Designing a nanobody against a Sphingobium LysR family transcriptional regulator

The target sequence is: MQLLHDFRPNYFGDAMRKKVPEAPNPRPPIRQFNAGWLESFLKVAETRHFTQASEALGWHRSNVKRDIMALEKWLGRVLFYDHVSLRLTDDGKIFQSDAVKMLDLLKQSRAPIRTPAK

The starting nanobody, numbered sequentially along its chain, is: QVQLQESGGGLVQPGGSLRLSCAASGSTISNHYMGWYRQVPGKERELVATITPDSVTYFADSARGRFTISRGNAKNTVYLQMNNLKPEDTAVYYCWSTDAFGDEEKTWGQGTQVTVSS

Predicted structure:
């Protein structure tokens, strides 16, 4: 049961990558990561249509597709079963949770500074 | 435009191996998402494997660890190596392709029969 396997990341691992699979080739540097890829990915996952995602983002459909390809390459993971159905793979579901948390942290960092709860 | 032709299917005993090929013509596949679905009569097609233009791969649980997928862009061909075959792997295997920058539609091959029987 593939879905059951996907929901085992530990509590802290969801917001910060805790587990890193062993990679045979050098990973792309973190500086090459583009936060805009997260926005494209999450909108495509939500709408399941490139055109609808493009309209919602104000971003050309071809650029949304390039963002998805770049994200998959950087992660080394396939996020959608195919680009017609746009159903998330198990890796895609895990990353969707991580992507939401990453964007939330970025939003919090742009908000007025507050004393954090201990 | 792209036309796909599968080959390499056949009858094999449990524990055996087969290598399926998907030869593409009419268009190069270097910017295509490629993959394999399989279908048992009376059931819906199920994903077996996907490979991205950048050679990132995904496998369904039923295939993970036993199958590998690769692309030979110079030969305009995608391969599915199937090891440790089981009777449950008996199906018609279909190659599919989607141009990453074209219309959101799959092109399918004609299928090749794989039969795993004692």
């Amino acid at each position: 049961m593939q879905l059951l396997h996907d929901f085992r990341p530990n509590y802290f691992g969801d917001a910060m990558r805790k587990k890193v699979p062993e990679a045979p080739n050098p990973r792309p540097p973190i500086r090459q990561f583009n936060a805009g890829w997260l926005e494209s990915f999450l909108k495509v996952a939500e709408t399941r249509h490139f055109t609808q995602a493009s309209e919602a983002l104000g971003w050309h459909r071809s650029n949304v597709k390039r963002d998805i390809m770049a994200l998959e390459k950087w992660l080394g993971r396939v996020l959608f079963y195919d680009h017609v159905s746009l159903r998330l793979t198990d890796d895609g579901k895990i990353f969707q949770s991580d992507a939401v948390k990453m964007l939330d942290l970025l939003k919090q960092s742009r908000a007025p500074i507050r004393t954090p709860a201990k | 435009q792209v036309q796909l032709q599968e080959s390499g299917g056949g009858l094999v005993q449990p524990g055996g191996s087969l290598r399926l090929s998907c030869a593409a013509s009419g268009s190069t596949i270097s910017n295509h998402y490629m993959g394999w679905y399989r279908q048992v009569p009376g059931k819906e097609r199920e994903l077996v494997a996907t490979i991205t233009p950048d050679s990132v791969t995904y496998f369904a649980d039923s295939a993970r660890g036993r199958f590998t997928i690769s692309r030979g862009n110079a030969k305009n061909t995608v391969y599915l190596q199937m090891n440790n075959l089981k009777p449950e792997d008996t199906a018609v295997y279909y190659c599919w392709s989607t141009d990453a920058f074209g219309d959101e539609e799959k092109t399918w091959g004609q299928g090749t029969q794989v039969t795993v029987s004692s």

All structures and rankings here are predictions, with no measured affinity behind them.

We begin with Y58→R, which ranks far lower than the starting design. In the binder's CDR2, Y58 lies against the target's loop residues V78, Y81 and T89. With arginine there, no reliable complex is predicted. A flexible, charged chain is probably a poor substitute for a broad ring on this largely nonpolar patch.

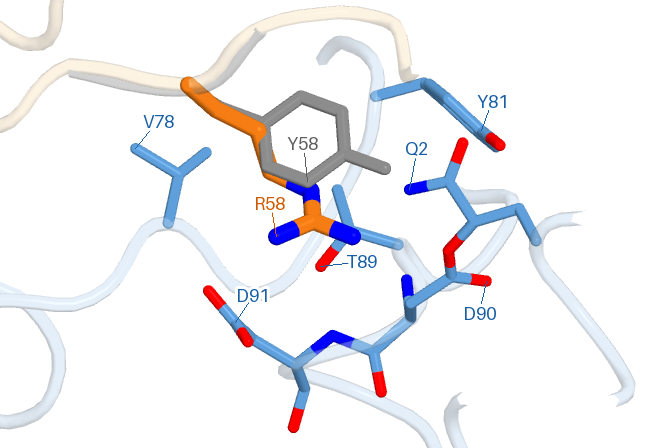
Y58→R is laid onto the earlier pose near target V78, Y81 and T89, with the old side chain gray, the new one orange and target residues blue. These views use one predicted model apiece and draw its polar contacts as dashes; the description keeps to bonds found in a majority of the models.

Round two, Y33→R + Y58→N + F101→I, also ranks far lower. Besides Y58, it replaces CDR1's Y33, which touches target M69 and hydrogen-bonds to E72 and H83, and CDR3's F101, which rests on target R66 and M69. Three rings go at once and the pose becomes uncertain, so we cannot single out one loss.

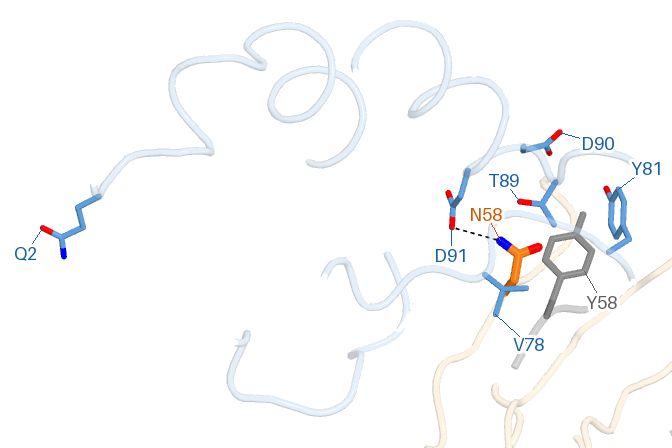
Y58→N is shown near target V78, Y81 and T89.

Next comes Y33→L + T57→M + E104→D, and the design ranks much lower, without a dependable pose. Binder T57 only grazes target V78, but E104, in CDR3, lies against target F50 and forms salt bridges with R61 and K65. Aspartate keeps that charge with less reach, while leucine cannot make Y33's hydrogen bonds. Either could matter.

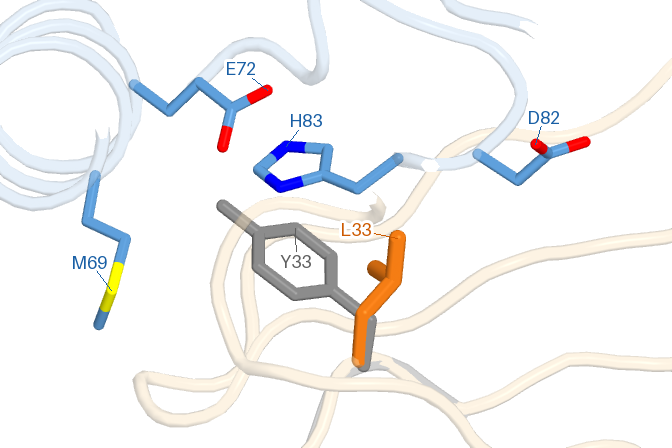
Y33→L is laid onto the earlier pose beside target M69, E72 and H83.

With T98→R + E104→A, both in CDR3, the ranking again falls far lower, and the placement is unresolved. Alanine gives up E104's salt bridges, and arginine adds bulk where binder T98 just brushes target H83 and V84. The two effects cannot be separated.

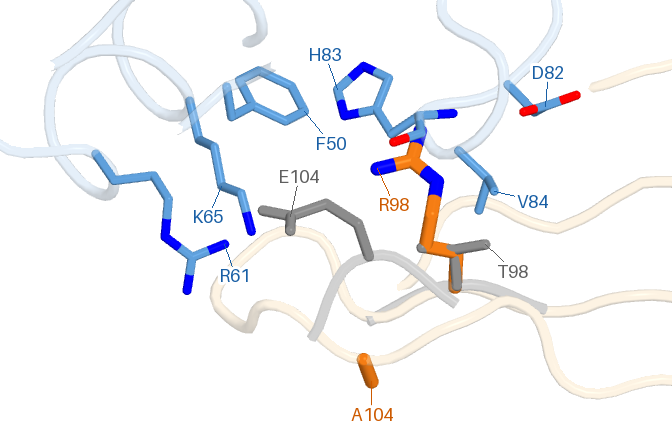
T98→R + E104→A is laid onto the earlier pose among target F50, R61, K65, H83 and V84.

Round five tries Y33→M + P53→N + D54→M and ranks far lower. All three binder residues meet a target helix: Y33 at M69 and E72, P53 at M69, and D54 through a salt bridge to K73. Losing a ring, a rigid proline and a charge together leaves no convincing complex.

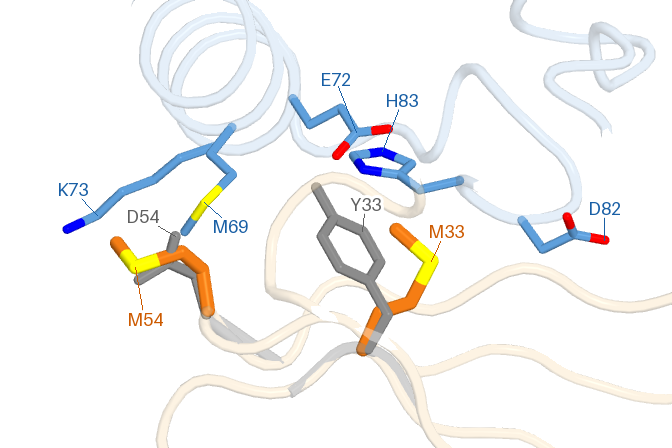
Y33→M and D54→M are laid onto the earlier pose near target M69, E72, K73 and H83.

The pair T52→R + G102→Y ranks much lower too. Binder T52 sits lightly by target E72 and V78, and G102 hydrogen-bonds through its backbone to target K65. Both replacements are far larger, so crowding is plausible, though there is no trustworthy pose to check.

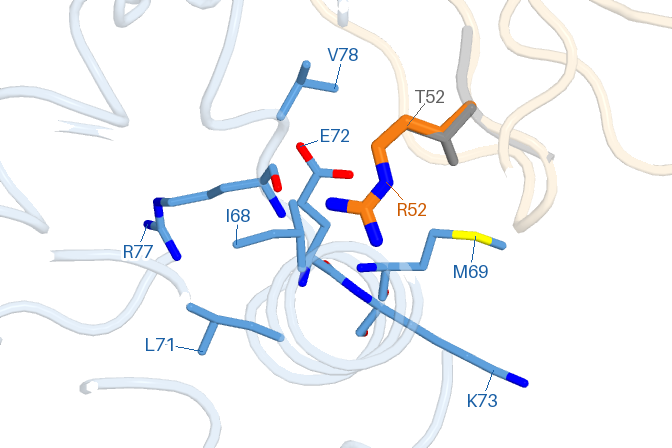
T52→R is laid onto the earlier pose near target E72 and V78.

For T50→Y + V56→E in CDR2, the ranking is far lower and the pose uncertain. Binder T50 hydrogen-bonds to the backbone of target Y81, and V56 nestles against target G76, R77 and V78. The edits add bulk at one site and put a charge into a packing contact at the other.

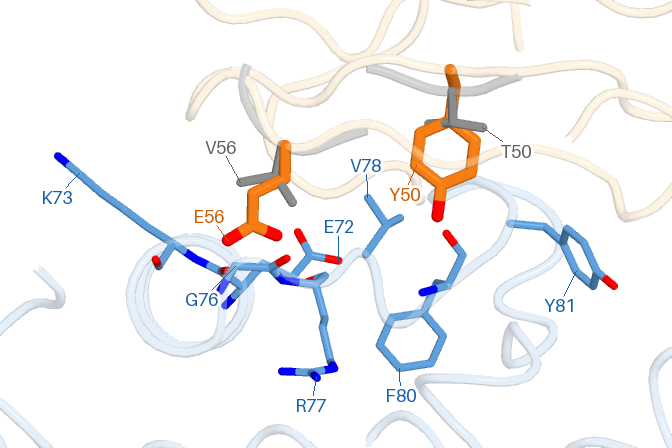
T50→Y + V56→E is laid onto the earlier pose beside target G76, R77, V78 and Y81.

Round eight makes one edit, Y33→W, and it ranks far lower, with no reliable placement. Tryptophan is still aromatic, but it is larger and lacks the hydroxyl. This suggests that the site among target M69, E72 and H83 suits tyrosine's particular size and hydrogen bonding.

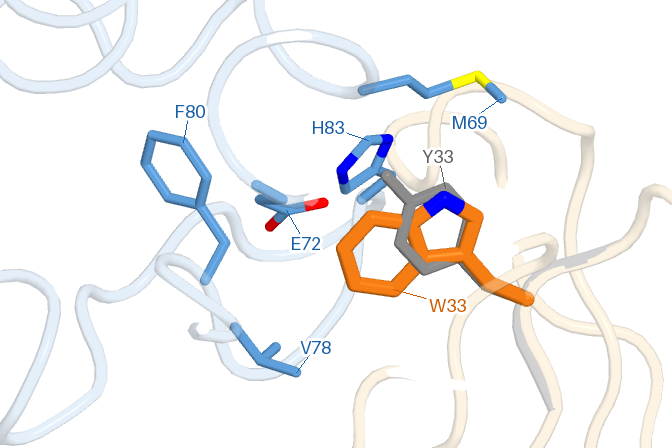
Y33→W is laid onto the earlier pose among target M69, E72 and H83.

Then T52→K + D54→E + E105→M ranks much lower. Binder T52 and E105 make only glancing contacts, the latter with target V84, and glutamate preserves the charge facing target K73. Those contacts do not explain why the predicted complex becomes unreliable. Our working design is still the starting one.

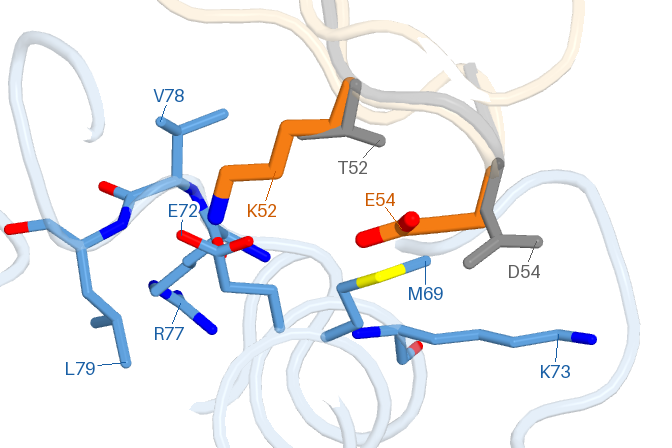
T52→K and D54→E are laid onto the earlier pose near target E72, K73 and V78.

Round ten, T50→Y + D54→Y, ranks higher and becomes the working design. Binder Y50 leans on target V78 and hydrogen-bonds to the backbone of F80, in place of threonine's bond to Y81. Binder Y54 trades the salt bridge for packing against target M69 and K73, and a ring can plausibly cover the nonpolar lengths of both. Elsewhere, binder E104 reaches target H83, while Y33 loses both hydrogen bonds and W96 loses contact with target D82. Since Y50 is tolerated here, V56→E becomes the likelier problem in round seven.

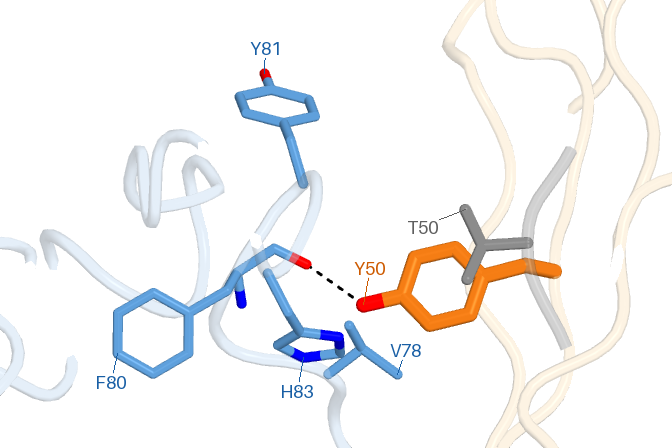
T50→Y is shown with target V78, F80, Y81 and H83.

On that background, V56→I + G102→N ranks far lower. Binder V56 now fits against target K73 as well as G76, R77 and V78, and G102 still bonds to target K65. No credible pose remains. Either site may be short of room, or CDR3 may need glycine's flexibility.

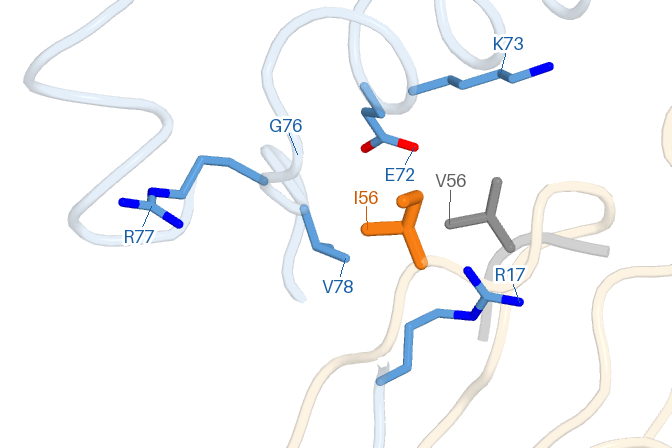
V56→I is shown near target K73, G76, R77 and V78.

The single edit F101→L ranks higher, and we carry it forward. In the working design, the binder's phenylalanine rests only on target M69, whereas leucine meets both R66 and M69. The smaller, branched side chain may settle more easily against this helix.

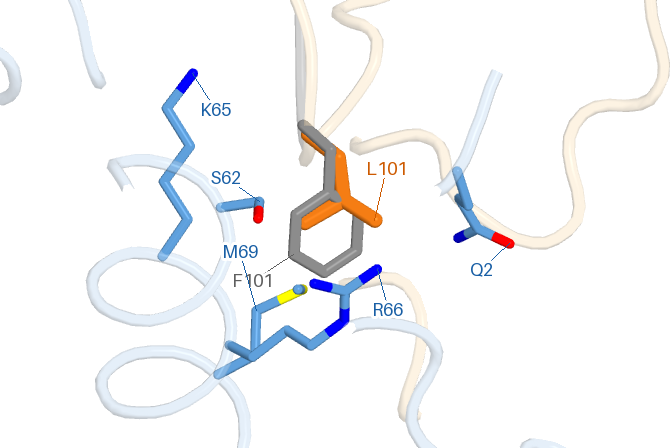
F101→L is shown by target R66 and M69, with the old binder laid onto the new pose.

Round thirteen reverses an earlier edit with Y50→T and ranks about the same, so the working design keeps Y50. The ring's packing on target V78 and H83 and its bond to F80 give way to faint contacts with V78 and Y81. Perhaps in compensation, binder Y33 regains its packing and hydrogen bond with target E72, and T52 settles against V78. Because Y50 is dispensable here, D54→Y probably supplied round ten's gain.

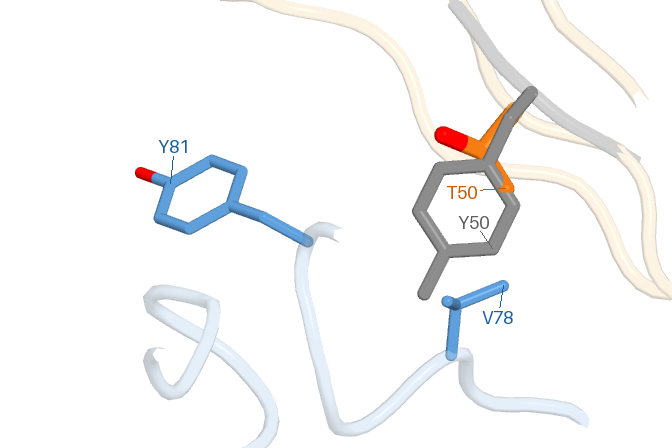
Y50→T is shown beside target V78 and Y81, with the old binder laid onto the new pose.

Now Y50→T + T57→F + K106→L ranks higher, giving us a new working design. Binder T50 touches target V78 and recovers its bond to the Y81 backbone, while F57, like the threonine before it, hardly reaches V78. In CDR3, K106 had drifted to a marginal contact with target D82, and leucine lies against both D82 and V84. Binder Y33 re-engages target E72, and framework Y37 bonds to D82. In exchange, binder Y54, Y58 and E104 lose contact with target M69, Y81 and H83, respectively. This round alone cannot divide the credit.

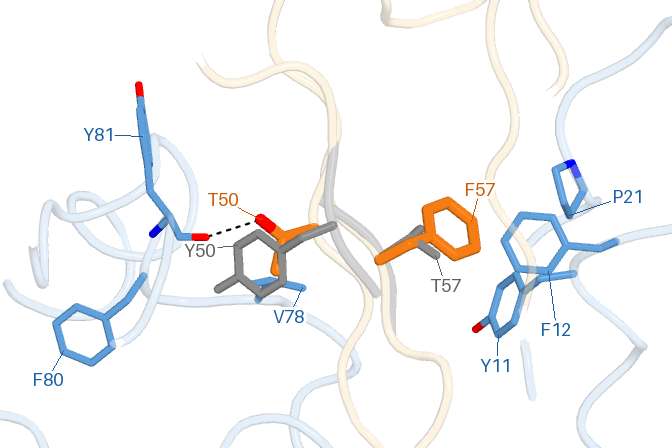
Y50→T and T57→F are shown near target V78, F80 and Y81, with the old binder laid onto the new pose.

Changing back with L106→K ranks lower, so leucine stays. Lysine forms a salt bridge with target D82 but leaves V84. Binder Y33 regains its bond to target H83, and Y54 and Y58 recover their lost contacts, while T50 slips off target V78 and E104 stops packing on K65. So leucine does contribute, perhaps because covering V84 is worth more than a salt bridge that competes with water.

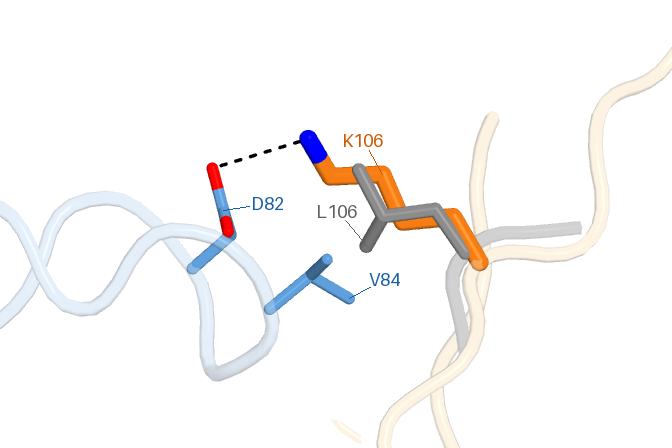
L106→K is shown beside target D82 and V84.

Round sixteen, Y54→R, ranks far lower. Both binder side chains lie against target K73, so the contacts alone do not explain the drop. A likely reason is that arginine sets a positive charge beside the lysine, where the earlier aspartate was complementary and tyrosine is neutral.

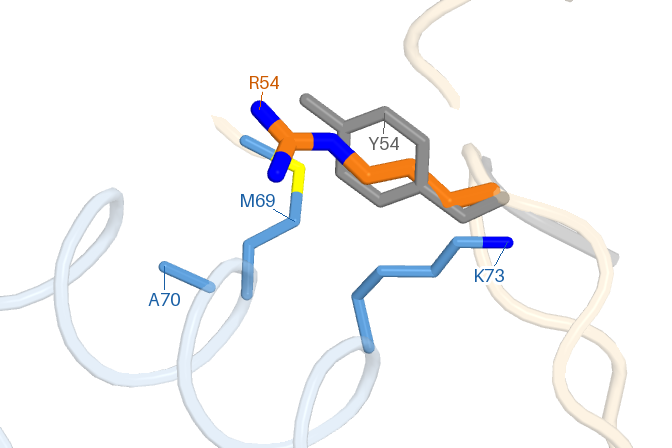
Y54→R is shown with target M69, A70 and K73.

The best design overall is therefore the one from round fourteen, carrying D54→Y + T57→F + F101→L + K106→L. It ranks far higher than the start, and its interface is predicted with confidence.

Its sequence is: QVQLQESGGGLVQPGGSLRLSCAASGSTISNHYMGWYRQVPGKERELVATITPYSVFYFADSARGRFTISRGNAKNTVYLQMNNLKPEDTAVYYCWSTDALGDEELTWGQGTQVTVSS

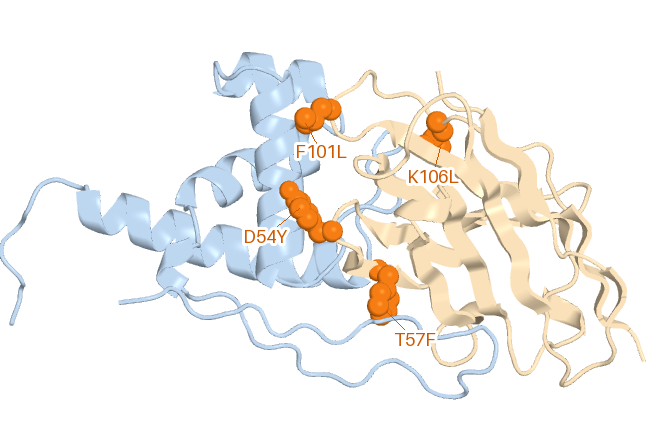
The final complex has the target in pale blue, the binder in pale orange and the side chains that differ from the start as orange spheres.

So what does this target want? Along its helical surface, the predictions favor binder Y33 at target M69, E72 and H83, a neutral ring at binder 54 against target K73, and leucine at binder 101 over target R66 and M69. The best design also keeps binder G102 bonded to target K65, with acidic D103 and E104 facing the basic patch of target R61 and K65, although no round tests these alone.

Along the target's loops, the predictions favor binder V56 and Y58 around target V78, and leucine at binder 106 against target D82 and V84, with binder Y37 hydrogen-bonding to D82. Binder position 50 accepts threonine or tyrosine, and the value of F57 is unproven.

The clearest things to avoid are arginine at binder 54 or 58 and tryptophan at 33. Enlarging binder 52, 56 or 102 is also suspect, though that evidence comes only from combined edits. At 106, and probably at 54, the predictions prefer well-placed packing to a salt bridge.